The nanobody covered a largely helical surface of the DUF3106 domain-containing protein from Craterilacuibacter, where leucines and tryptophans lay among lysines and arginines, with an acidic patch to one side. All structures and binding effects described here, however plausible, were computed rather than measured.

Target sequence: MTRRLLLCICLYALQASAGTPASPDWNELAEHERQLLAPLARDWNRYSAPKKQDMLALVPDGVTLPPAKRARLQSKLKRWAELTPAQRQLARQNWRKLQAMSPAQQQYWRQQHTPGSLAPR

Starting nanobody: QVQLQESGGGLVQAGGSLRLSCAASERLFRLYVVGWFRQAPGREREFLAQIDRSGDETYYAESVKDRTTISRDNAKNTVYLEMNNLNADDTGIYFCAADFLDTGLLTDDPFYWGQGTQVTVSS

Modelled complex:
């Protein structure tokens, strides 16, 4: 390893560390933040800074929820994390298709899909 | 803890209009998809409209889309529902609802509900 390579690694690390406190990596979160946001752990480091801040804004209220409601919050986070942006947009489009159907068609479609979800059959 | 507060309900004449407001805490409101539901006596709760976090995307139930407008003012932490050409079938309790994730749909079990506001349409 040359001196230039080590200096580049150090400068890269310093730049990453100084990047923004507003975009922390998963391992930079406090333990109570990681505990609440656990469903997002796999994808966290790929989220944009605004998305990370939106999720972190849930933590103060989220940690005060009763256990059942906190688990429901985390279930919703998990379902959200399982979707790509394109899949979230497709779920909205499917809702529009559902609204154009007859009542009988709507009931059949709901049995095959969950609105706002792309869970396969 | 998040609280959604509806206002603007009351007695309205048939053929008239209503304008409901839903207000919430500043931090959580900008994070949420917000929508309106109603429940007539003896009927299931019915989706009316929703608006995304930015206000750029709106969705309406087909039964009301031609006379209904949802809008939001994030500076005031408020979402509005306007509905015109009211009739007796529009009588019911109107609920504001919100979900913290931009999955696009509130019909899949909204996380937060308001207390509701009564709207009564007289002939």
């Amino acid at each position: 390893m040359t001196r230039r390579l080590l200096l580049c690694i150090c400068l890269y690390a310093l730049q990453a560390s100084a990047g923004t406190p507003a975009s922390p990596d998963w391992n930079e979160l406090a333990e109570h933040e990681r505990q609440l946001l656990a469903p997002l752990a796999r994808d966290w480091n790929r989220y944009s800074a605004p998305k990370k801040q939106d999720m972190l804004a849930l933590v103060p209220d989220g940690v005060t929820l009763p256990p059942a409601k906190r688990a429901r919050l985390q279930s919703k986070l998990k379902r959200w994390a399982e979707l790509t942006p394109a899949q979230r947009q497709l779920a909205r489009q499917n809702w529009r298709k559902l609204q154009a159907m007859s009542p009988a068609q709507q009931q059949y479609w709901r049995q095959q899909h969950t609105p706002g979800s792309l869970a396969p059959r | 803890q998040v609280q959604l507060q509806e206002s603007g309900g009351g007695l309205v004449q048939a053929g008239g209009s209503l304008r409901l407001s839903c207000a919430a805490s500043e931090r959580l409101f900008r994070l949420y998809v917000v929508g309106w539901f109603r429940q007539a006596p003896g009927r299931e709760r019915e989706f009316l409209a929703q608006i995304d976090r930015s206000g750029d995307e709106t969705y309406y139930a087909e039964s009301v889309k031609d006379r209904t407008t949802i809008s939001r003012d994030n500076a005031k932490n408020t979402v509005y529902l306007e509905m015109n050409n009211l009739n007796a079938d529009d009588t019911g309790i109107y609920f504001c609802a919100a979900d913290f994730l931009d999955t696009g749909l509130l019909t899949d079990d909204p996380f937060y509900w308001g207390q509701g506001t009564q709207v009564t349409v007289s002939s």

The first mutant carried R30M in CDR1, replacing an arginine that formed a salt bridge with target D54. By the score it was level with the starting design, which remained the parent sequence. M30 found no lasting partner, and binder L31 also lost contact with D54, suggesting that these interactions contributed little.

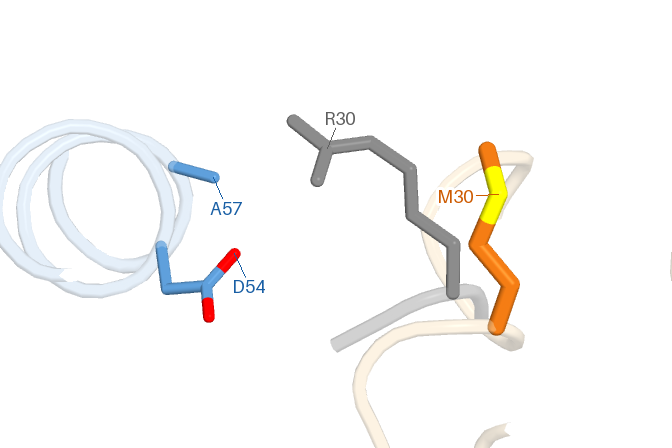
R30M beside target D54 and A57, with the old side chain in gray, the new one in orange and target residues in blue. Each close-up shows one of several predicted models, with close polar atoms joined by dashes; the description keeps to bonds found in a majority of the models.

Y59F in CDR2 was paired with D108P in CDR3. The tyrosine had rested against target W95 and R96, while the aspartate had no consistent contact. The mutant was about equal to the parent sequence and was not kept. F59 lay against target R96 and Q99, and P108 reached W95, so the tyrosine hydroxyl seemed dispensable in this combination.

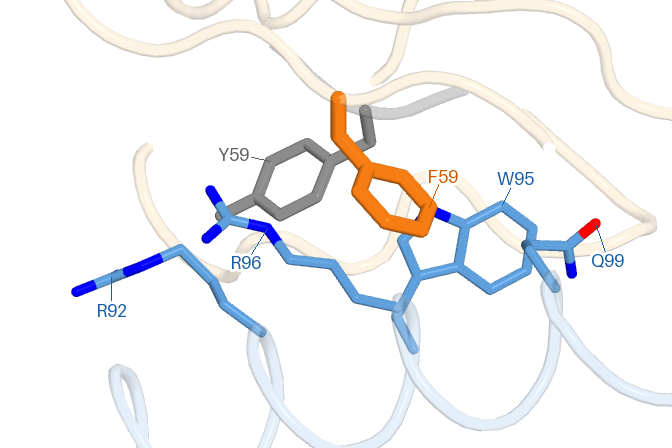
Y59F with target R92, W95, R96 and Q99.

Y59H replaced the same tyrosine, alongside Y112R in CDR3, where the old ring only grazed target K69. This pair was inferior by the score. The nanobody could not be placed reliably on the target, leaving no contacts to explain the decline.

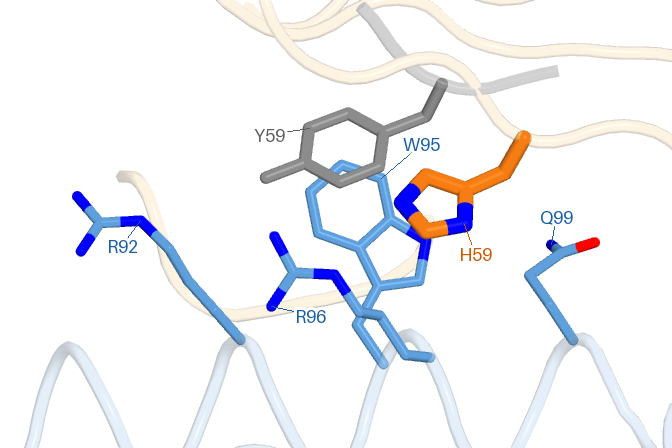
Y59H with target R92, W95, R96 and Q99.

E57S removed a CDR2 glutamate paired with target R92, and F111T removed a CDR3 ring nestled among target L65, K69, R72, L73 and K76. The mutant proved inferior to the parent sequence. Its binding geometry was also uncertain. Losing either a salt bridge or a broad nonpolar contact could have been responsible.

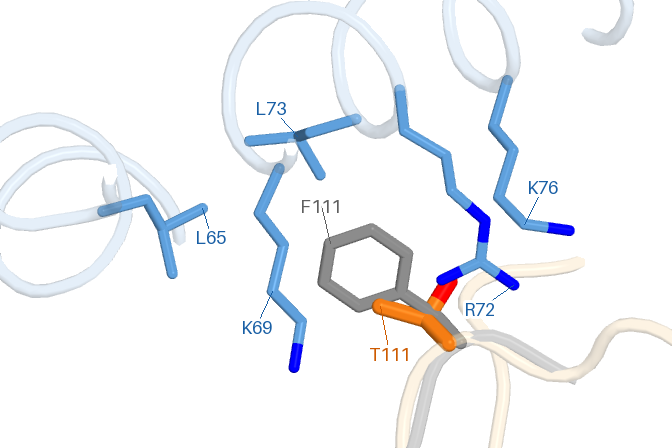
F111T, overlaid on the parent's pose, with target L65, K69, R72, L73 and K76.

Two CDR3 leucines changed together in L101Y and L105V. The first had touched target K76, L77 and W80, and the second target W95. The score was essentially unchanged, and the parent sequence stayed. Y101 kept K76 and W80, lost L77 and added a hydrogen bond to K76, while V105 still met W95. The polar gain may have offset the lost packing.

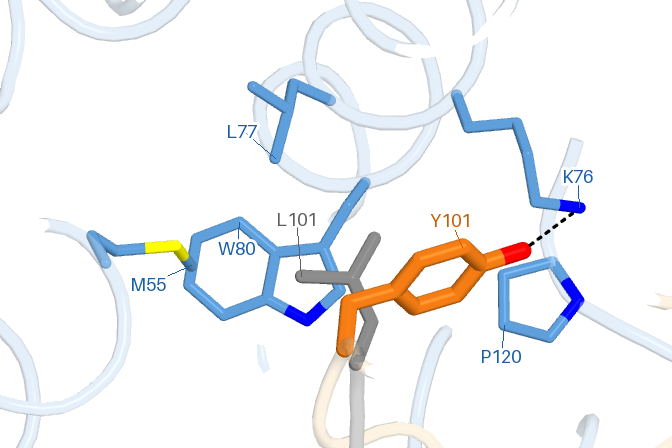
L101Y with target M55, K76, L77, W80 and P120.

The next mutant combined L28Q in CDR1 with F100Q in CDR3. The leucine had only brushed target A57, L58 and D61, whereas the phenylalanine sat against target L58, L73, K76 and L77. By the score, the result was inferior. Q28 had no stable contact and Q100 retained only L58. Binder R30 lost its salt bridge, although binder R27 gained one with target D61 and F111 gained a backbone hydrogen bond to target R72. A polar amide was probably a poor match for the target's leucine cluster, but F100Q was not tested alone.

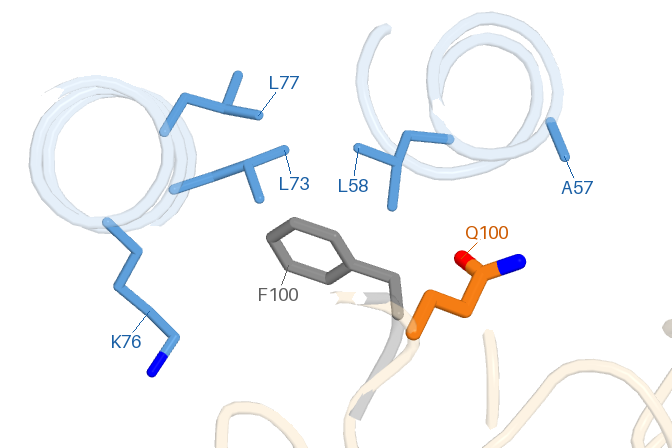
F100Q with target A57, L58, L73, K76 and L77.

Y32Q, a single CDR1 replacement, changed a tyrosine that scarcely reached target L58. It was far superior by the score and became the parent sequence. The nanobody shifted, leaving Q32 in marginal contact with target D54. Binder R30 and L31 lost D54, binder Y59 lost target R96, and binder E26 approached the like-charged target D61. These contacts did not explain the gain; possibly removing a bulky ring let the nanobody settle more favorably.

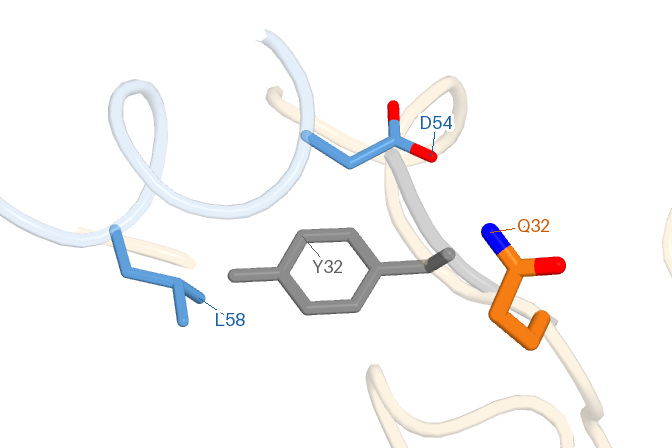
Y32Q with target D54 and L58.

On this background, R30M was combined with L106W in CDR3. Binder R30 now lay against target A57, and L106 had no regular partner. The mutant was superior to the parent sequence, and both replacements were carried forward. The pose moved again, with M30 on target L58 and W106 against target N94 and W95. The large indole plausibly covered surface that leucine had left unused. R30M had been neutral alone, but in a different background, so the credit could not be firmly divided.

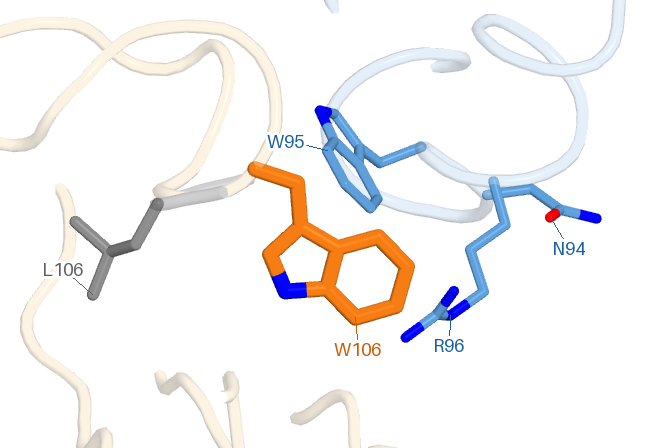
L106W, with the earlier binder overlaid on the new pose, beside target N94, W95 and R96.

L105P and T107L then altered the positions flanking binder W106. In the new parent sequence, L105 had no persistent contact, while T107 touched target A91 and W95. The score rated this mutant inferior. In a shifted pose, P105 skimmed target K76 and R79, and L107 held no contact. Binder E57 gained a salt bridge with target R96, but binder D102, T103 and D108 lost their respective links to target W80, A91 and R79, suggesting a disturbance along CDR3.

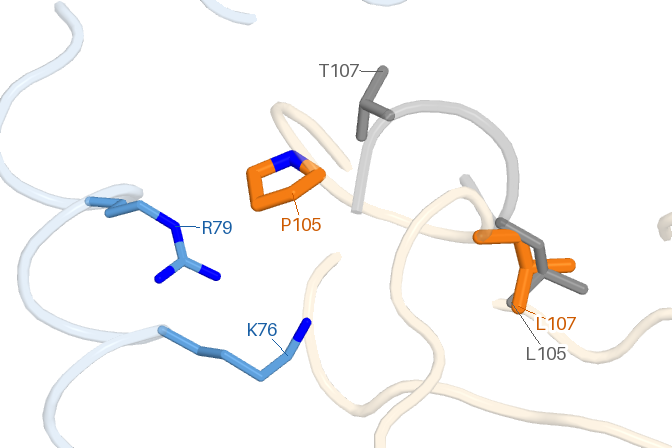
T107L and L105P, with the parent overlaid on the new pose, beside target K76 and R79.

Another mutant joined L105P to T103D, at a CDR3 threonine that had rested on target R88 and A91. It too was inferior. With the nanobody repositioned, D103 formed a salt bridge with target K51, a hydrogen bond to W80 and a backbone hydrogen bond to R92. P105 met target L83, and framework F47 met target Q99. These additions apparently did not make up for losing the binder's R27 and E57 salt bridges and its D102 hydrogen bond to W80.

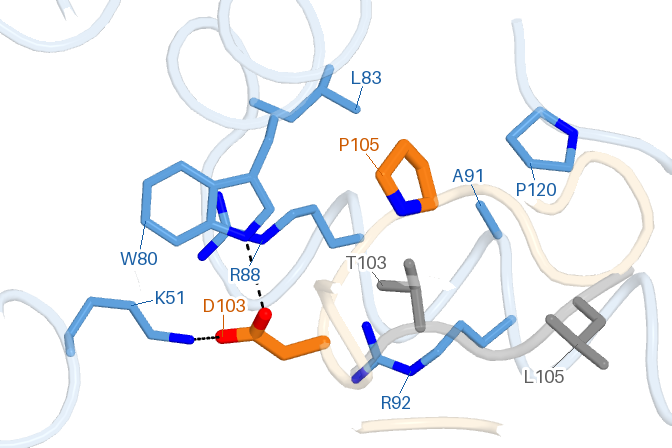
T103D and L105P, with the parent overlaid on the new pose, beside target K51, W80, L83, R88, A91 and R92.

L105P was also tried alone, changing only the leucine that lacked a firm target contact. This replacement was inferior by the score. P105 reached target W95, but the pose moved, breaking the salt bridges from binder R27 to target D61 and binder E57 to target R92, as well as the D102 hydrogen bond. Proline restricts the backbone and lacks an amide hydrogen, so it probably reshaped the loop in a way the earlier valine had not.

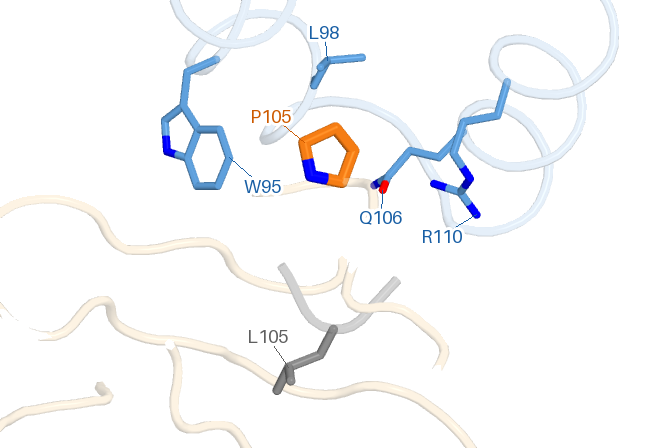
L105P, with the parent overlaid on the new pose, beside target W95, L98, Q106 and R110.

Pairing E57S with L105P removed the binder carboxylate that engaged target R92. The outcome was again inferior to the parent sequence. S57 had no lasting contact, and P105 lay on target W95 in an altered pose. Binder D102 lost its hydrogen bonds to target W80 and R92, and T103 left target R88. The proline could have accounted for the decline, so the cost of serine remained unclear.

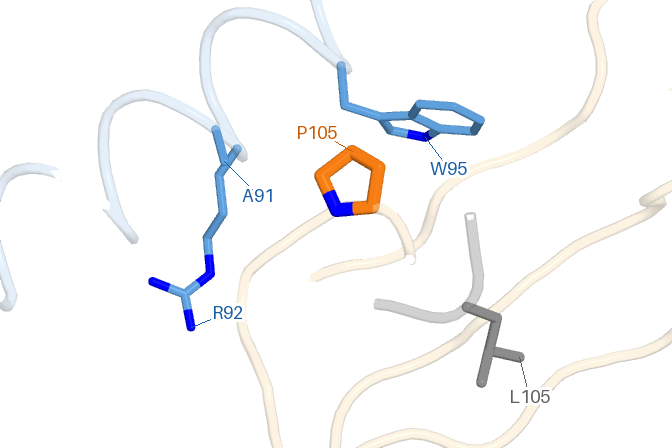
L105P, with the parent overlaid on the new pose, beside target A91, R92 and W95.

W106F, together with L105P, reduced the ring that lay against target N94 and W95. By the score this mutant was inferior. The nanobody shifted so that F106 met target A91, P105 met W95, and binder E57 paired with target R96. With proline present, the result did not establish whether phenylalanine could stand in for tryptophan.

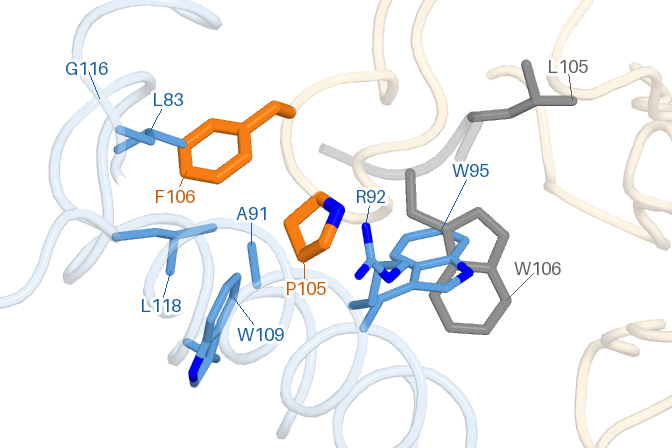
W106F and L105P, with the parent overlaid on the new pose, beside target residues including L83, A91, R92 and W95.

L101E and D108E placed two glutamates in CDR3. The leucine had contacted target K76 and W80, and the aspartate had formed a salt bridge with target R79. The mutant was far inferior by the score. E108 preserved that bridge, but E101 kept only W80, and the changed pose lacked the binder's R27 salt bridge and D102 hydrogen bond to W80. Putting a carboxylate at a nonpolar contact was a likely cost, although neither replacement was isolated.

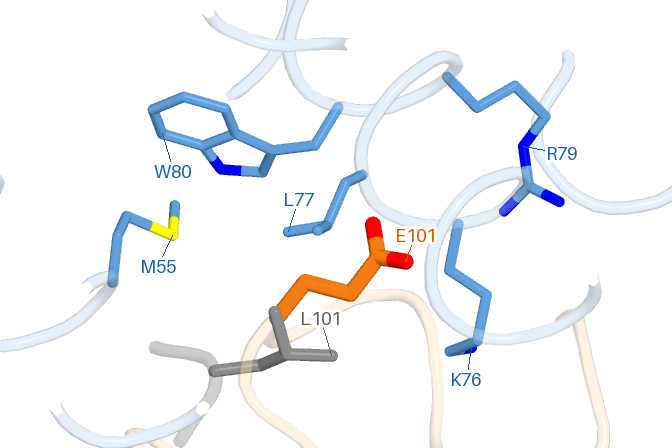
L101E with target M55, K76, L77, R79 and W80.

Y59F was combined with L101F. In the parent sequence, the tyrosine lay against target R92 and Q93, and the leucine against target K76 and W80. The score placed this pair as far inferior. As the pose shifted, F59 moved to target W95, L98 and Q99, and F101 added target M55 and L77. Binder E57 gained a bridge to target R96, but D102 lost its hydrogen bonds to W80 and R92. Both Y59F and an aromatic residue at 101 had been tolerated in mutants of the starting design, so the later pose may have been less accommodating.

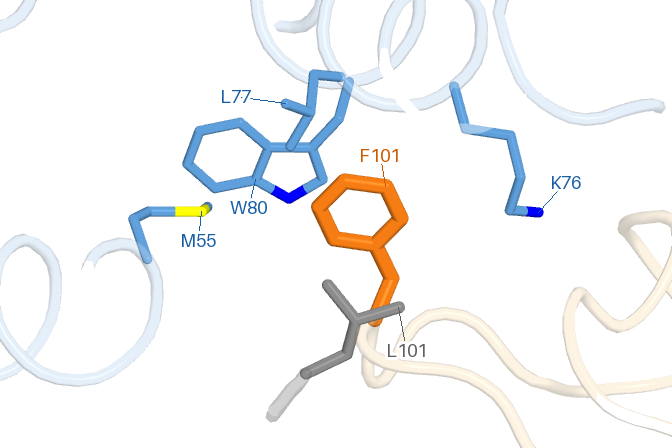
L101F with target M55, K76, L77 and W80.

The best design carried R30M, Y32Q and L106W. It was far superior to the starting nanobody by the score, and its interface was predicted with confidence.

Final nanobody: QVQLQESGGGLVQAGGSLRLSCAASERLFMLQVVGWFRQAPGREREFLAQIDRSGDETYYAESVKDRTTISRDNAKNTVYLEMNNLNADDTGIYFCAADFLDTGLWTDDPFYWGQGTQVTVSS

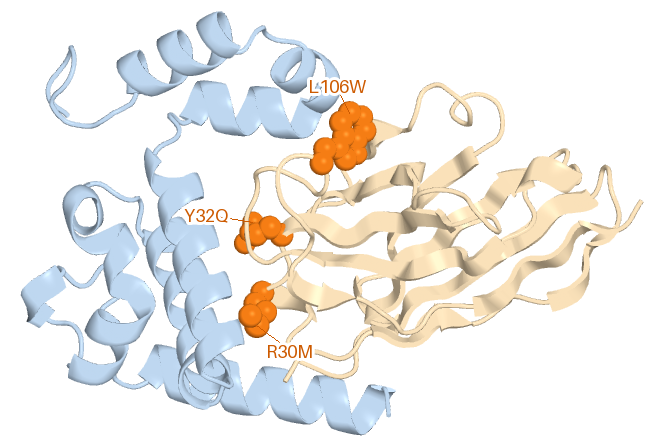
The final complex, with the target in pale blue, the binder in pale orange and the side chains from R30M, Y32Q and L106W as orange spheres.

Overall, the predictions favored a CDR3 with large nonpolar side chains: F100 and F111 on the target's leucine-rich patch, leucine at 101 against target K76 and W80, and W106 beside target W95. Around these, acidic binder residues E57, D99, D102 and D108 met target K76, R79 and R92, while binder R27 and R53 paired with target D61 and D54. The clearest single preference was glutamine over tyrosine at binder position 32, which hydrogen-bonded to D54 in the final model, and methionine was accommodated at 30. The predictions disfavored proline at 105 and, on the weaker evidence of paired replacements, polar residues at 100 or 111 and glutamate or phenylalanine at 101. New contacts were a poor trade whenever they came with the loss of the hydrogen bond between binder D102 and target W80.